# Designing a nanobody against an EthD domain-containing protein

The target is an EthD domain-containing protein from Pseudomonadota.

Target sequence: MYTVAFIMKRKPGMSLEEFLAYYKDRHGPRMVELIKDEGLISYDHFPVDVEITDGRYVAKDGPAYDAISVYTFETQEQAEKCWAFPDVITDSEAFIDFETMVTLPAARRKVFPLS

Starting nanobody, numbered sequentially along the chain: QVQLVESGGGLVQPGGSLRLSCAASGRLLVFDVINWVRQPPGKGLEWVSGIIFKLGAIVYADSVEGRFTIIRDNDKKMVYLQMTSLKTEDTAVYYCAKDNGKRGWGSFDFDSEGQGTQVTVSS

Here is the predicted structure of the unmutated complex.
Amino acid sequence: MYTVAFIMKRKPGMSLEEFLAYYKDRHGPRMVELIKDEGLISYDHFPVDVEITDGRYVAKDGPAYDAISVYTFETQEQAEKCWAFPDVITDSEAFIDFETMVTLPAARRKVFPLS
Amino acid sequence: QVQLVESGGGLVQPGGSLRLSCAASGRLLVFDVINWVRQPPGKGLEWVSGIIFKLGAIVYADSVEGRFTIIRDNDKKMVYLQMTSLKTEDTAVYYCAKDNGKRGWGSFDFDSEGQGTQVTVSS
Repeated sequence: MYTVAFIMKRKPGMSLEEFLAYYKDRHGPRMVELIKDEGLISYDHFPVDVEITDGRYVAKDGPAYDAISVYTFETQEQAEKCWAFPDVITDSEAFIDFETMVTLPAARRKVFPLS
Repeated sequence: QVQLVESGGGLVQPGGSLRLSCAASGRLLVFDVINWVRQPPGKGLEWVSGIIFKLGAIVYADSVEGRFTIIRDNDKKMVYLQMTSLKTEDTAVYYCAKDNGKRGWGSFDFDSEGQGTQVTVSS
């Protein structure tokens, strides 16, 4: 199994509301359409919780981040094939600030619940 | 702006091996592709291979798959092209070149390229 996290900020000039709407209503369904048959096991969104943050997401001295996406694939090669799809790239660039996006390949460990 | 500098070209016999280097300086974005392209004597450009540097996606042209390997050094911002089982038809000037990934593989729509390094395969 191969897990990767993307930690994202909205594009400059985009409101958080516009970003979260695109992420939920456009990007999520589009990515599933493009990659679901490429060995995708799971795909989770973790948008910033605006009710908790009172519209602020980051410490005063740090960059604001707006969401985390986590993908798990059967293999690394399958995931890497998906990142090479031009439509994945163009749909992501429509709302994500590529200047600040963090990519993190990770080992997934389920600590709780055990089953 | 990303600047690219190739090195490692030379003269090698058929069946031999050679490793090309591409040093990138400047900021690479998440979907930026570092490509190897080549220009055989008297011919146009031919795409060889490419890597989405930050994500590790690699694609090869059919003519080199199984013989050439891209190697990435993330810390040094280096891309290497390890060439093995070299043939006389691999003789060319090799360039590394950058695009933003939006046009698909092999598009030649580069926003940066290096000066080239000569590879000559002859007996």

All structures and binding effects here are computational predictions, with no experimental measurements behind them.

## Step 1: F31I/I52H/G56A

Problem: The starting nanobody is the template, the design to beat. How does F31I/I52H/G56A, spanning CDR1 and CDR2, compare?

Solution: It ranks far worse, with no reliable bound model. In the template, F31 rests against target I89, F98 and M101, while I52 and G56 only graze the surface. Losing the ring may matter, but the three swaps cannot be separated.

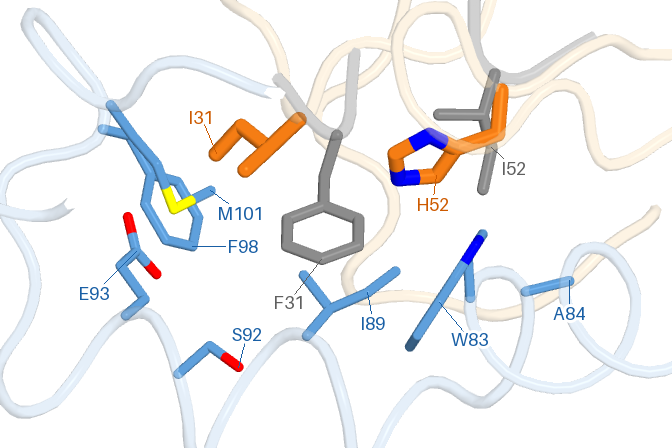
F31I and I52H overlaid on the template's pose, with old side chains gray, new ones orange and target residues, including W83, I89 and F98, blue. In every panel, a dashed line is a polar contact in that particular model; the text counts only contacts that most of the models share.

## Step 2: V30L

Problem: What does V30L, adding one carbon in CDR1, do?

Solution: Predicted binding is greatly reduced. V30 sits against target F98 and M101, whereas the leucine variant cannot be placed with confidence. Both side chains are hydrophobic, so limited room is the likely cause.

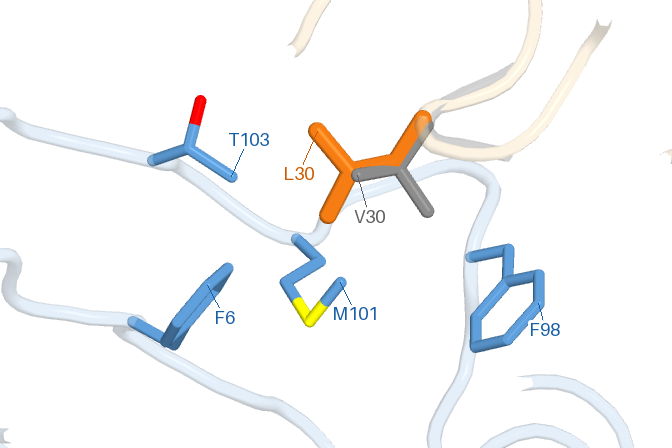
V30L overlaid on the template's pose beside target F98, M101 and T103.

## Step 3: F31W/A57P/G101P/K102F

Problem: How does F31W/A57P/G101P/K102F, involving all three CDRs, fare?

Solution: It is predicted to be very damaging, and no convincing complex emerges. The swaps enlarge the ring facing target F98, remove K102's salt bridge to target E93 and restrict two loops with proline. Any of these could contribute.

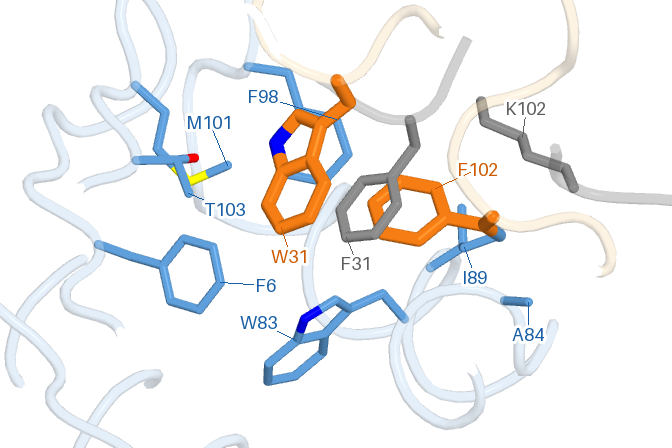
F31W and K102F with target W83, I89, F98 and M101.

## Step 4: L55R

Problem: What follows from L55R in CDR2?

Solution: The variant is a much poorer predicted binder, with no dependable placement. L55 lies against target F6, W83 and T103. This largely nonpolar patch probably suits leucine's shape better than a long, charged arginine.

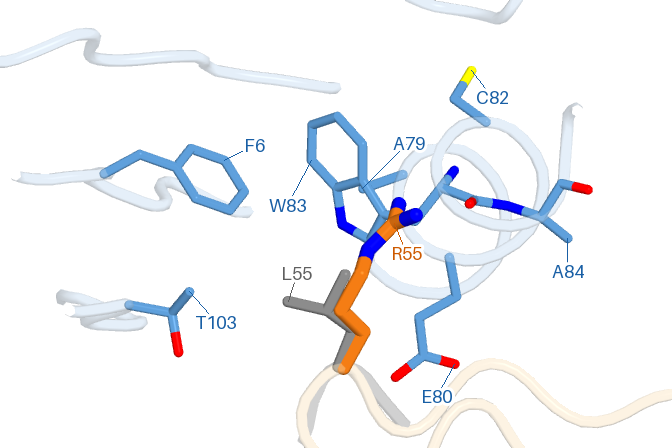
L55R overlaid on the template's pose near target F6, W83 and T103.

## Step 5: I52V

Problem: How does I52V, removing one carbon in CDR2, compare?

Solution: Predicted binding is essentially unchanged, and the template stays. Both side chains just brush target W83 and A84, so the extra carbon appears to add little.

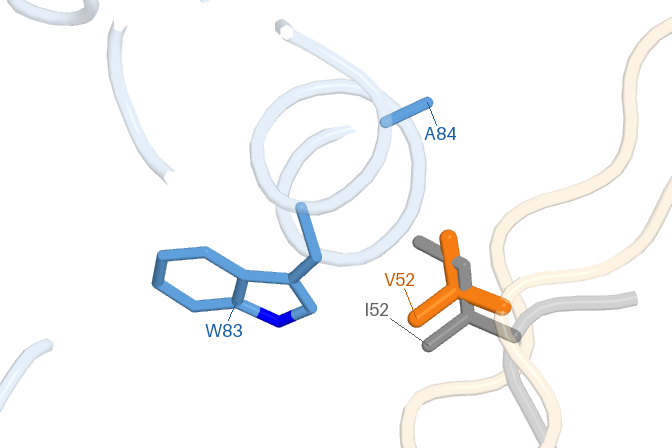
I52V beside target W83 and A84.

## Step 6: L29S/A57I/G101F/K102F

Problem: Where does L29S/A57I/G101F/K102F, spread across the CDRs, rank?

Solution: It ranks far worse, and its bound position is uncertain. In the template, L29 meets target E99, A57 meets target A84 and K102 pairs with target E93. Added bulk at binder positions 57 or 101 may crowd the interface, though neither swap is isolated.

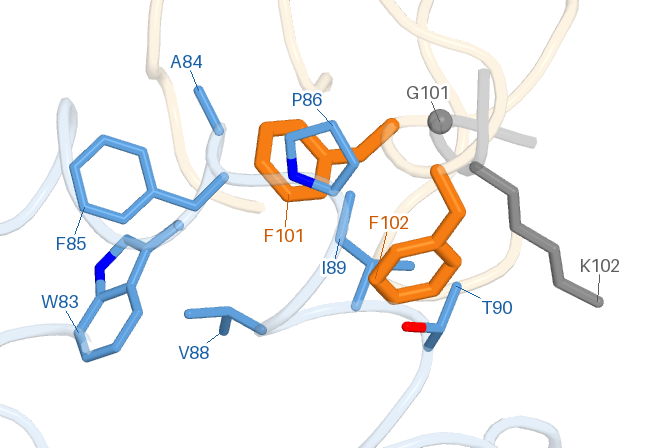
K102F and G101F overlaid on the template's pose near target P86, I89 and T90.

## Step 7: F31V/I52T/G56Y

Problem: What is the effect of F31V/I52T/G56Y in CDR1 and CDR2?

Solution: Predicted binding is sharply reduced, leaving no trustworthy complex to inspect. Valine may fail to replace F31's contacts with target I89, F98 and M101, but the CDR2 swaps could also contribute.

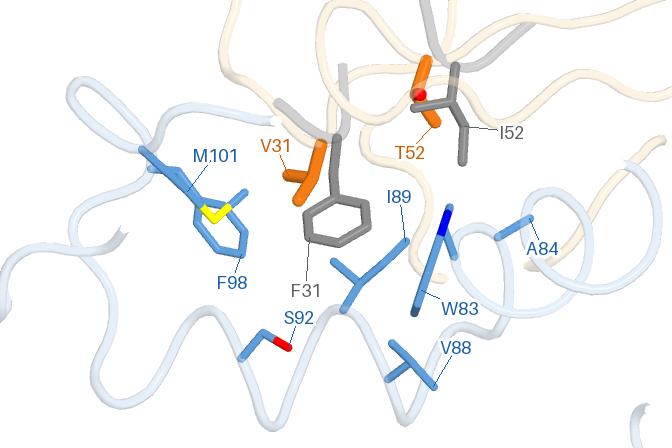
F31V and I52T with target W83, I89, F98 and M101.

## Step 8: G56Y

Problem: What does G56Y do on its own?

Solution: It is predicted to be tolerated, ranking about level with the template, which is kept. Tyrosine leans on target E80, which glycine hardly reaches, yet gains no evident advantage. The loss in step 7 therefore probably involves F31V, I52T or both.

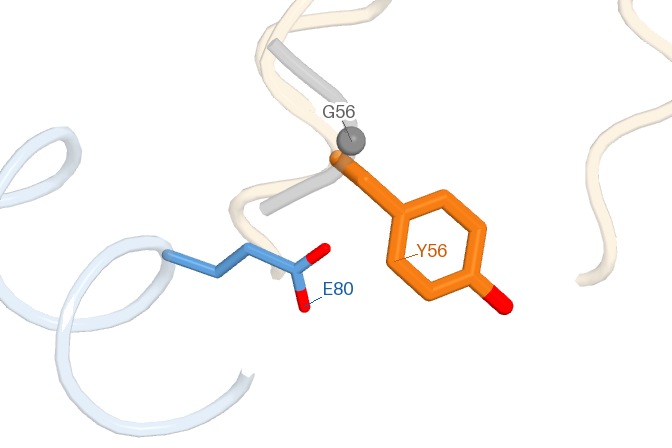
G56Y beside target E80.

## Step 9: R27K/F31N/G56N

Problem: How does R27K/F31N/G56N, in CDR1 and CDR2, fare?

Solution: Predicted binding is about unchanged, so the swaps are not adopted. K27 loses arginine's salt bridge and hydrogen bond to target E99. N31 keeps contact with target F98 and trades target I89 and M101 for a hydrogen bond to E93, while binder N56 hydrogen-bonds to target E80. Elsewhere, L55 loses packing with target T103, as does K102 with target E93. The new polar bonds plausibly offset these losses.

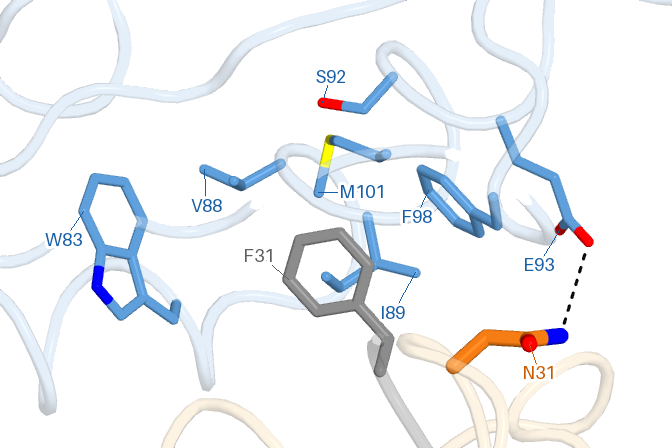
F31N with target I89, E93, F98 and M101.

## Step 10: I52Y/A57K/G101F

Problem: What happens with I52Y/A57K/G101F in CDR2 and CDR3?

Solution: The result is a far poorer predicted binder that cannot be positioned reliably. All three side chains grow, at sites next to target W83, A84 or I89. Crowding against this helical surface is a reasonable guess.

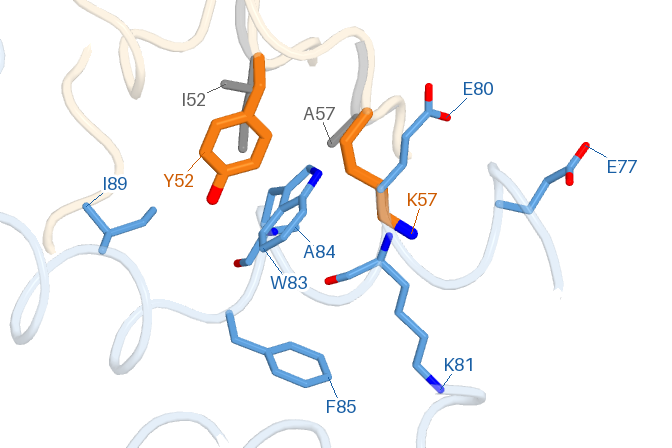
A57K and I52Y overlaid on the template's pose near target E80, W83 and A84.

## Step 11: R27Y/L55Y/G56N/N100V

Problem: How does R27Y/L55Y/G56N/N100V, altering every CDR, compare?

Solution: It ranks far worse and yields no credible bound arrangement. Tyrosine cannot reproduce R27's salt bridge to target E99, and it may be too large for L55's place against target F6 and W83. Their separate effects are unknown.

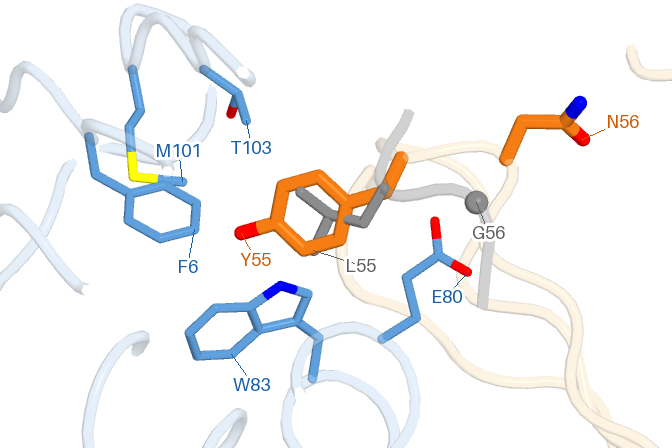
L55Y and G56N with target F6, E80, W83 and T103.

## Step 12: K102F

Problem: What does K102F in CDR3 do on its own?

Solution: It is predicted to be highly advantageous and becomes the template. The salt bridge to target E93 gives way to ring contacts with target P86 and I89. Binder I52 also gains contact with target I89, and binder W105 with target P86. Burying this nonpolar surface seems worth more than the charge pair. The losses in steps 3 and 6 thus point to the accompanying swaps.

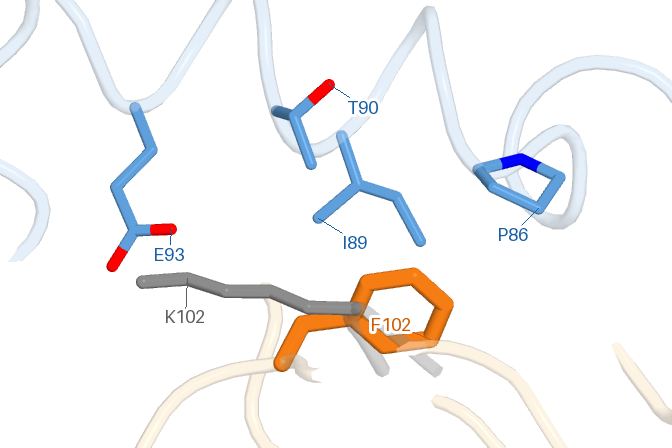
K102F with target P86, I89, T90 and E93.

## Step 13: A57E

Problem: With F102 in place, what is the effect of A57E in CDR2?

Solution: Predicted binding is greatly reduced, and the complex can no longer be modelled confidently. Alanine fits against target W83 and A84. Glutamate is probably too large there, consistent with the poor results for sets containing proline, isoleucine or lysine at this position. Repulsion from target E80 might add to the cost.

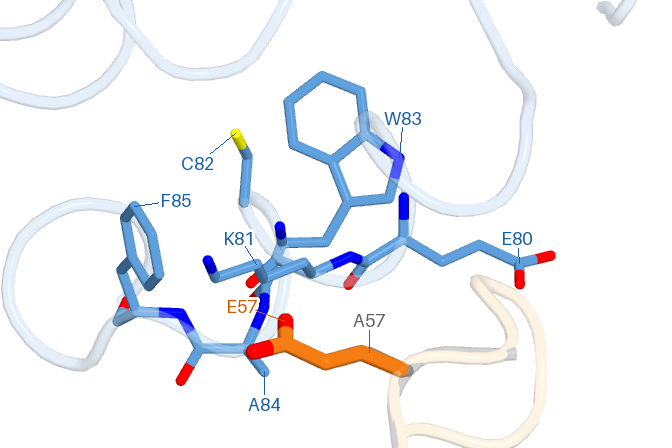
A57E overlaid on the template's pose near target E80, W83 and A84.

## Step 14: L29S/V30T/G56H/F102L

Problem: Where does L29S/V30T/G56H/F102L, spread across the CDRs, rank?

Solution: It ranks better, and all four swaps enter the template. S29 exchanges leucine's packing against target F98 and E99 for a hydrogen bond to the F98 backbone. T30 keeps valine's contact with target M101, loses that with target T103, and hydrogen-bonds to the target backbone at F98 and M101, including a backbone-to-backbone bond with F98. Threonine offers a hydroxyl at roughly valine's size, which may suit this tight site.

H56 lies against target E80 and hydrogen-bonds to it. L102 meets target T90 and E93 instead of P86 and I89, and the contacts that binder I52 and W105 gained in step 12 disappear. The new hydrogen bonds may drive the gain, but no single swap can be credited.

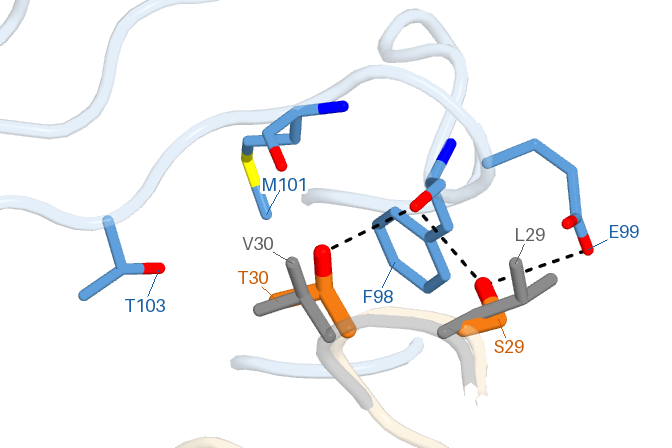
V30T and L29S with target F98, E99, M101 and T103.

## Step 15: T30I/K54I/H56G/G101F

Problem: What follows from T30I/K54I/H56G/G101F, involving all three CDRs?

Solution: The set is predicted to be severely damaging, with no well-defined binding mode. It removes T30's hydroxyl beside the target backbone and H56's bond to target E80. It also puts a large ring at binder position 101, near target I89, while K54 has no consistent contact to lose. Lost hydrogen bonds and crowding are both plausible causes.

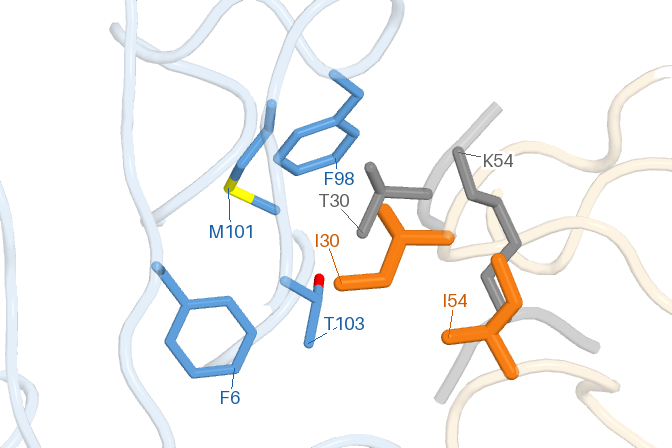
T30I and K54I with target F6, F98, M101 and T103.

## Step 16: N100L/G101P/F108L

Problem: How does N100L/G101P/F108L, in CDR3 and the framework, fare?

Solution: Predicted binding is improved, making this the template. L100 reaches target F98, whereas asparagine has no lasting contact. P101, like glycine, only skims target I89, and binder position 108 makes no steady contact before or after. S29 trades its hydrogen bond for packing against target F98 and E99. Extra hydrophobic contact and a stiffer loop may both help, though neither is tested alone.

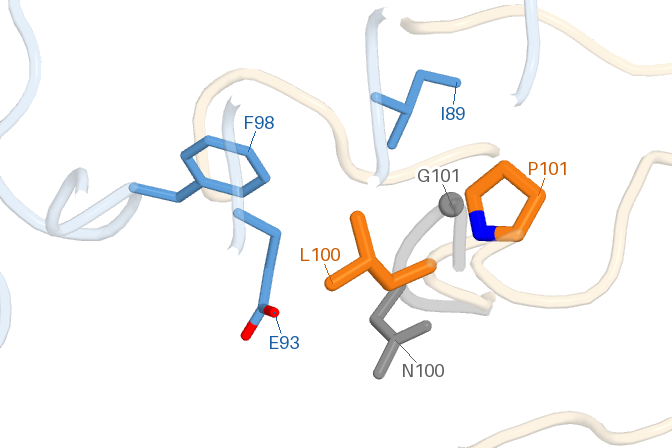
N100L and G101P with target I89, E93 and F98.

## Step 17: S29E/F31Y/L102I

Problem: What is the effect of S29E/F31Y/L102I in CDR1 and CDR3?

Solution: This is a much poorer predicted binder. E29 loses target F98 and scarcely reaches target E99, perhaps through charge repulsion. Y31 keeps target F98 and M101 but loses I89. I102 only grazes target I89 and E93, in place of leucine's firmer contact with T90 and E93. Binder W105 gains target I89, but R27 loses its bond to the target E99 backbone and L100 leaves target F98, suggesting a general loosening.

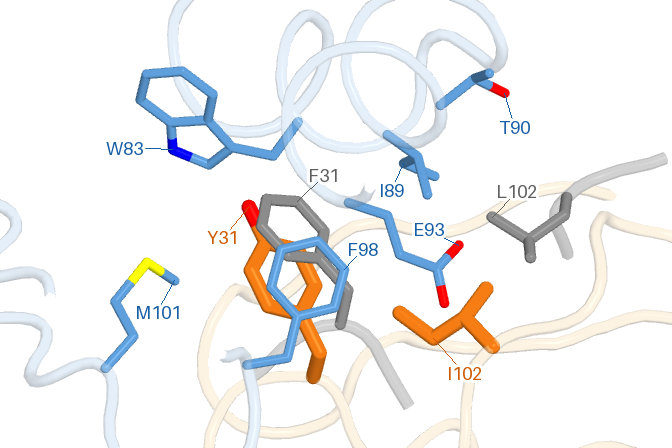
F31Y and L102I with target I89, T90, E93 and F98.

## Step 18: S29T/I52V/L55I

Problem: How does S29T/I52V/L55I, in CDR1 and CDR2, compare?

Solution: It ranks far worse, so the template stands. T29 preserves contact with target F98 and E99, and V52 remains marginal. I55 keeps target W83 but loses F6 and T103. Since I52V is tolerated in step 5, altered branching at binder position 55 is the leading suspect, although it is not isolated.

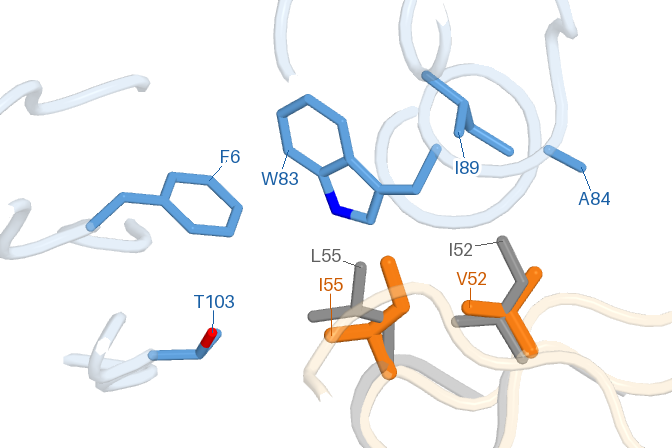
L55I and I52V with target F6, W83 and T103.

## The final design and what the target favors

The best design comes from step 16 and carries L29S/V30T/G56H/N100L/G101P/K102L/F108L. It ranks far better than the starting nanobody, and its interface is predicted with confidence.

Final sequence: QVQLVESGGGLVQPGGSLRLSCAASGRLSTFDVINWVRQPPGKGLEWVSGIIFKLHAIVYADSVEGRFTIIRDNDKKMVYLQMTSLKTEDTAVYYCAKDLPLRGWGSLDFDSEGQGTQVTVSS

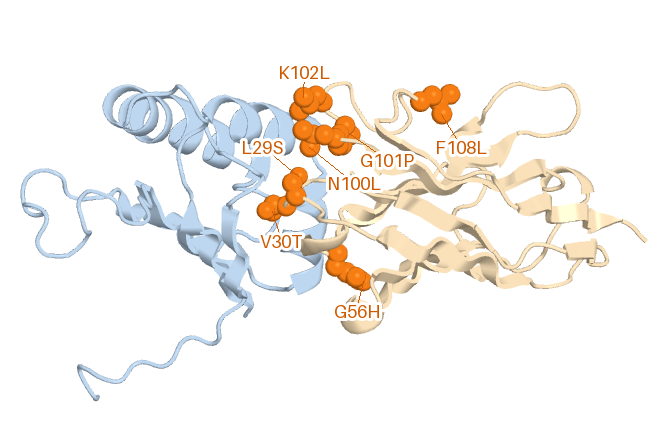
The final complex, with the target pale blue, the binder pale orange and side chains that differ from the start as orange spheres.

The predictions favor closely fitted hydrophobic contacts bordered by hydrogen bonds. In CDR1, that means F31 against target I89, F98 and M101, a small S29 beside target F98 and E99, and a compact T30 bonding to the target backbone. R27 adds a hydrogen bond to the backbone of target E99. The ring at binder position 31 is not indispensable, since asparagine is tolerated in one combination.

In CDR2, they favor leucine at 55 against target F6, W83 and T103, and alanine at 57 against target W83 and A84. Position 56 is more permissive, with histidine offering a hydrogen bond to target E80. In CDR3, nonpolar side chains are preferred: L100 against target F98, and phenylalanine or leucine at 102 along the target's helical stretch from P86 to E93. Binder W105 adds contact and a hydrogen bond at target A84.

The clearest things to avoid, each predicted to be damaging alone, are leucine at binder position 30, arginine at 55 and glutamate at 57. Other replacements for L55 or A57, other hydrophobic residues at 31 and phenylalanine at 101 also look unfavorable, though that evidence comes only from combined swaps.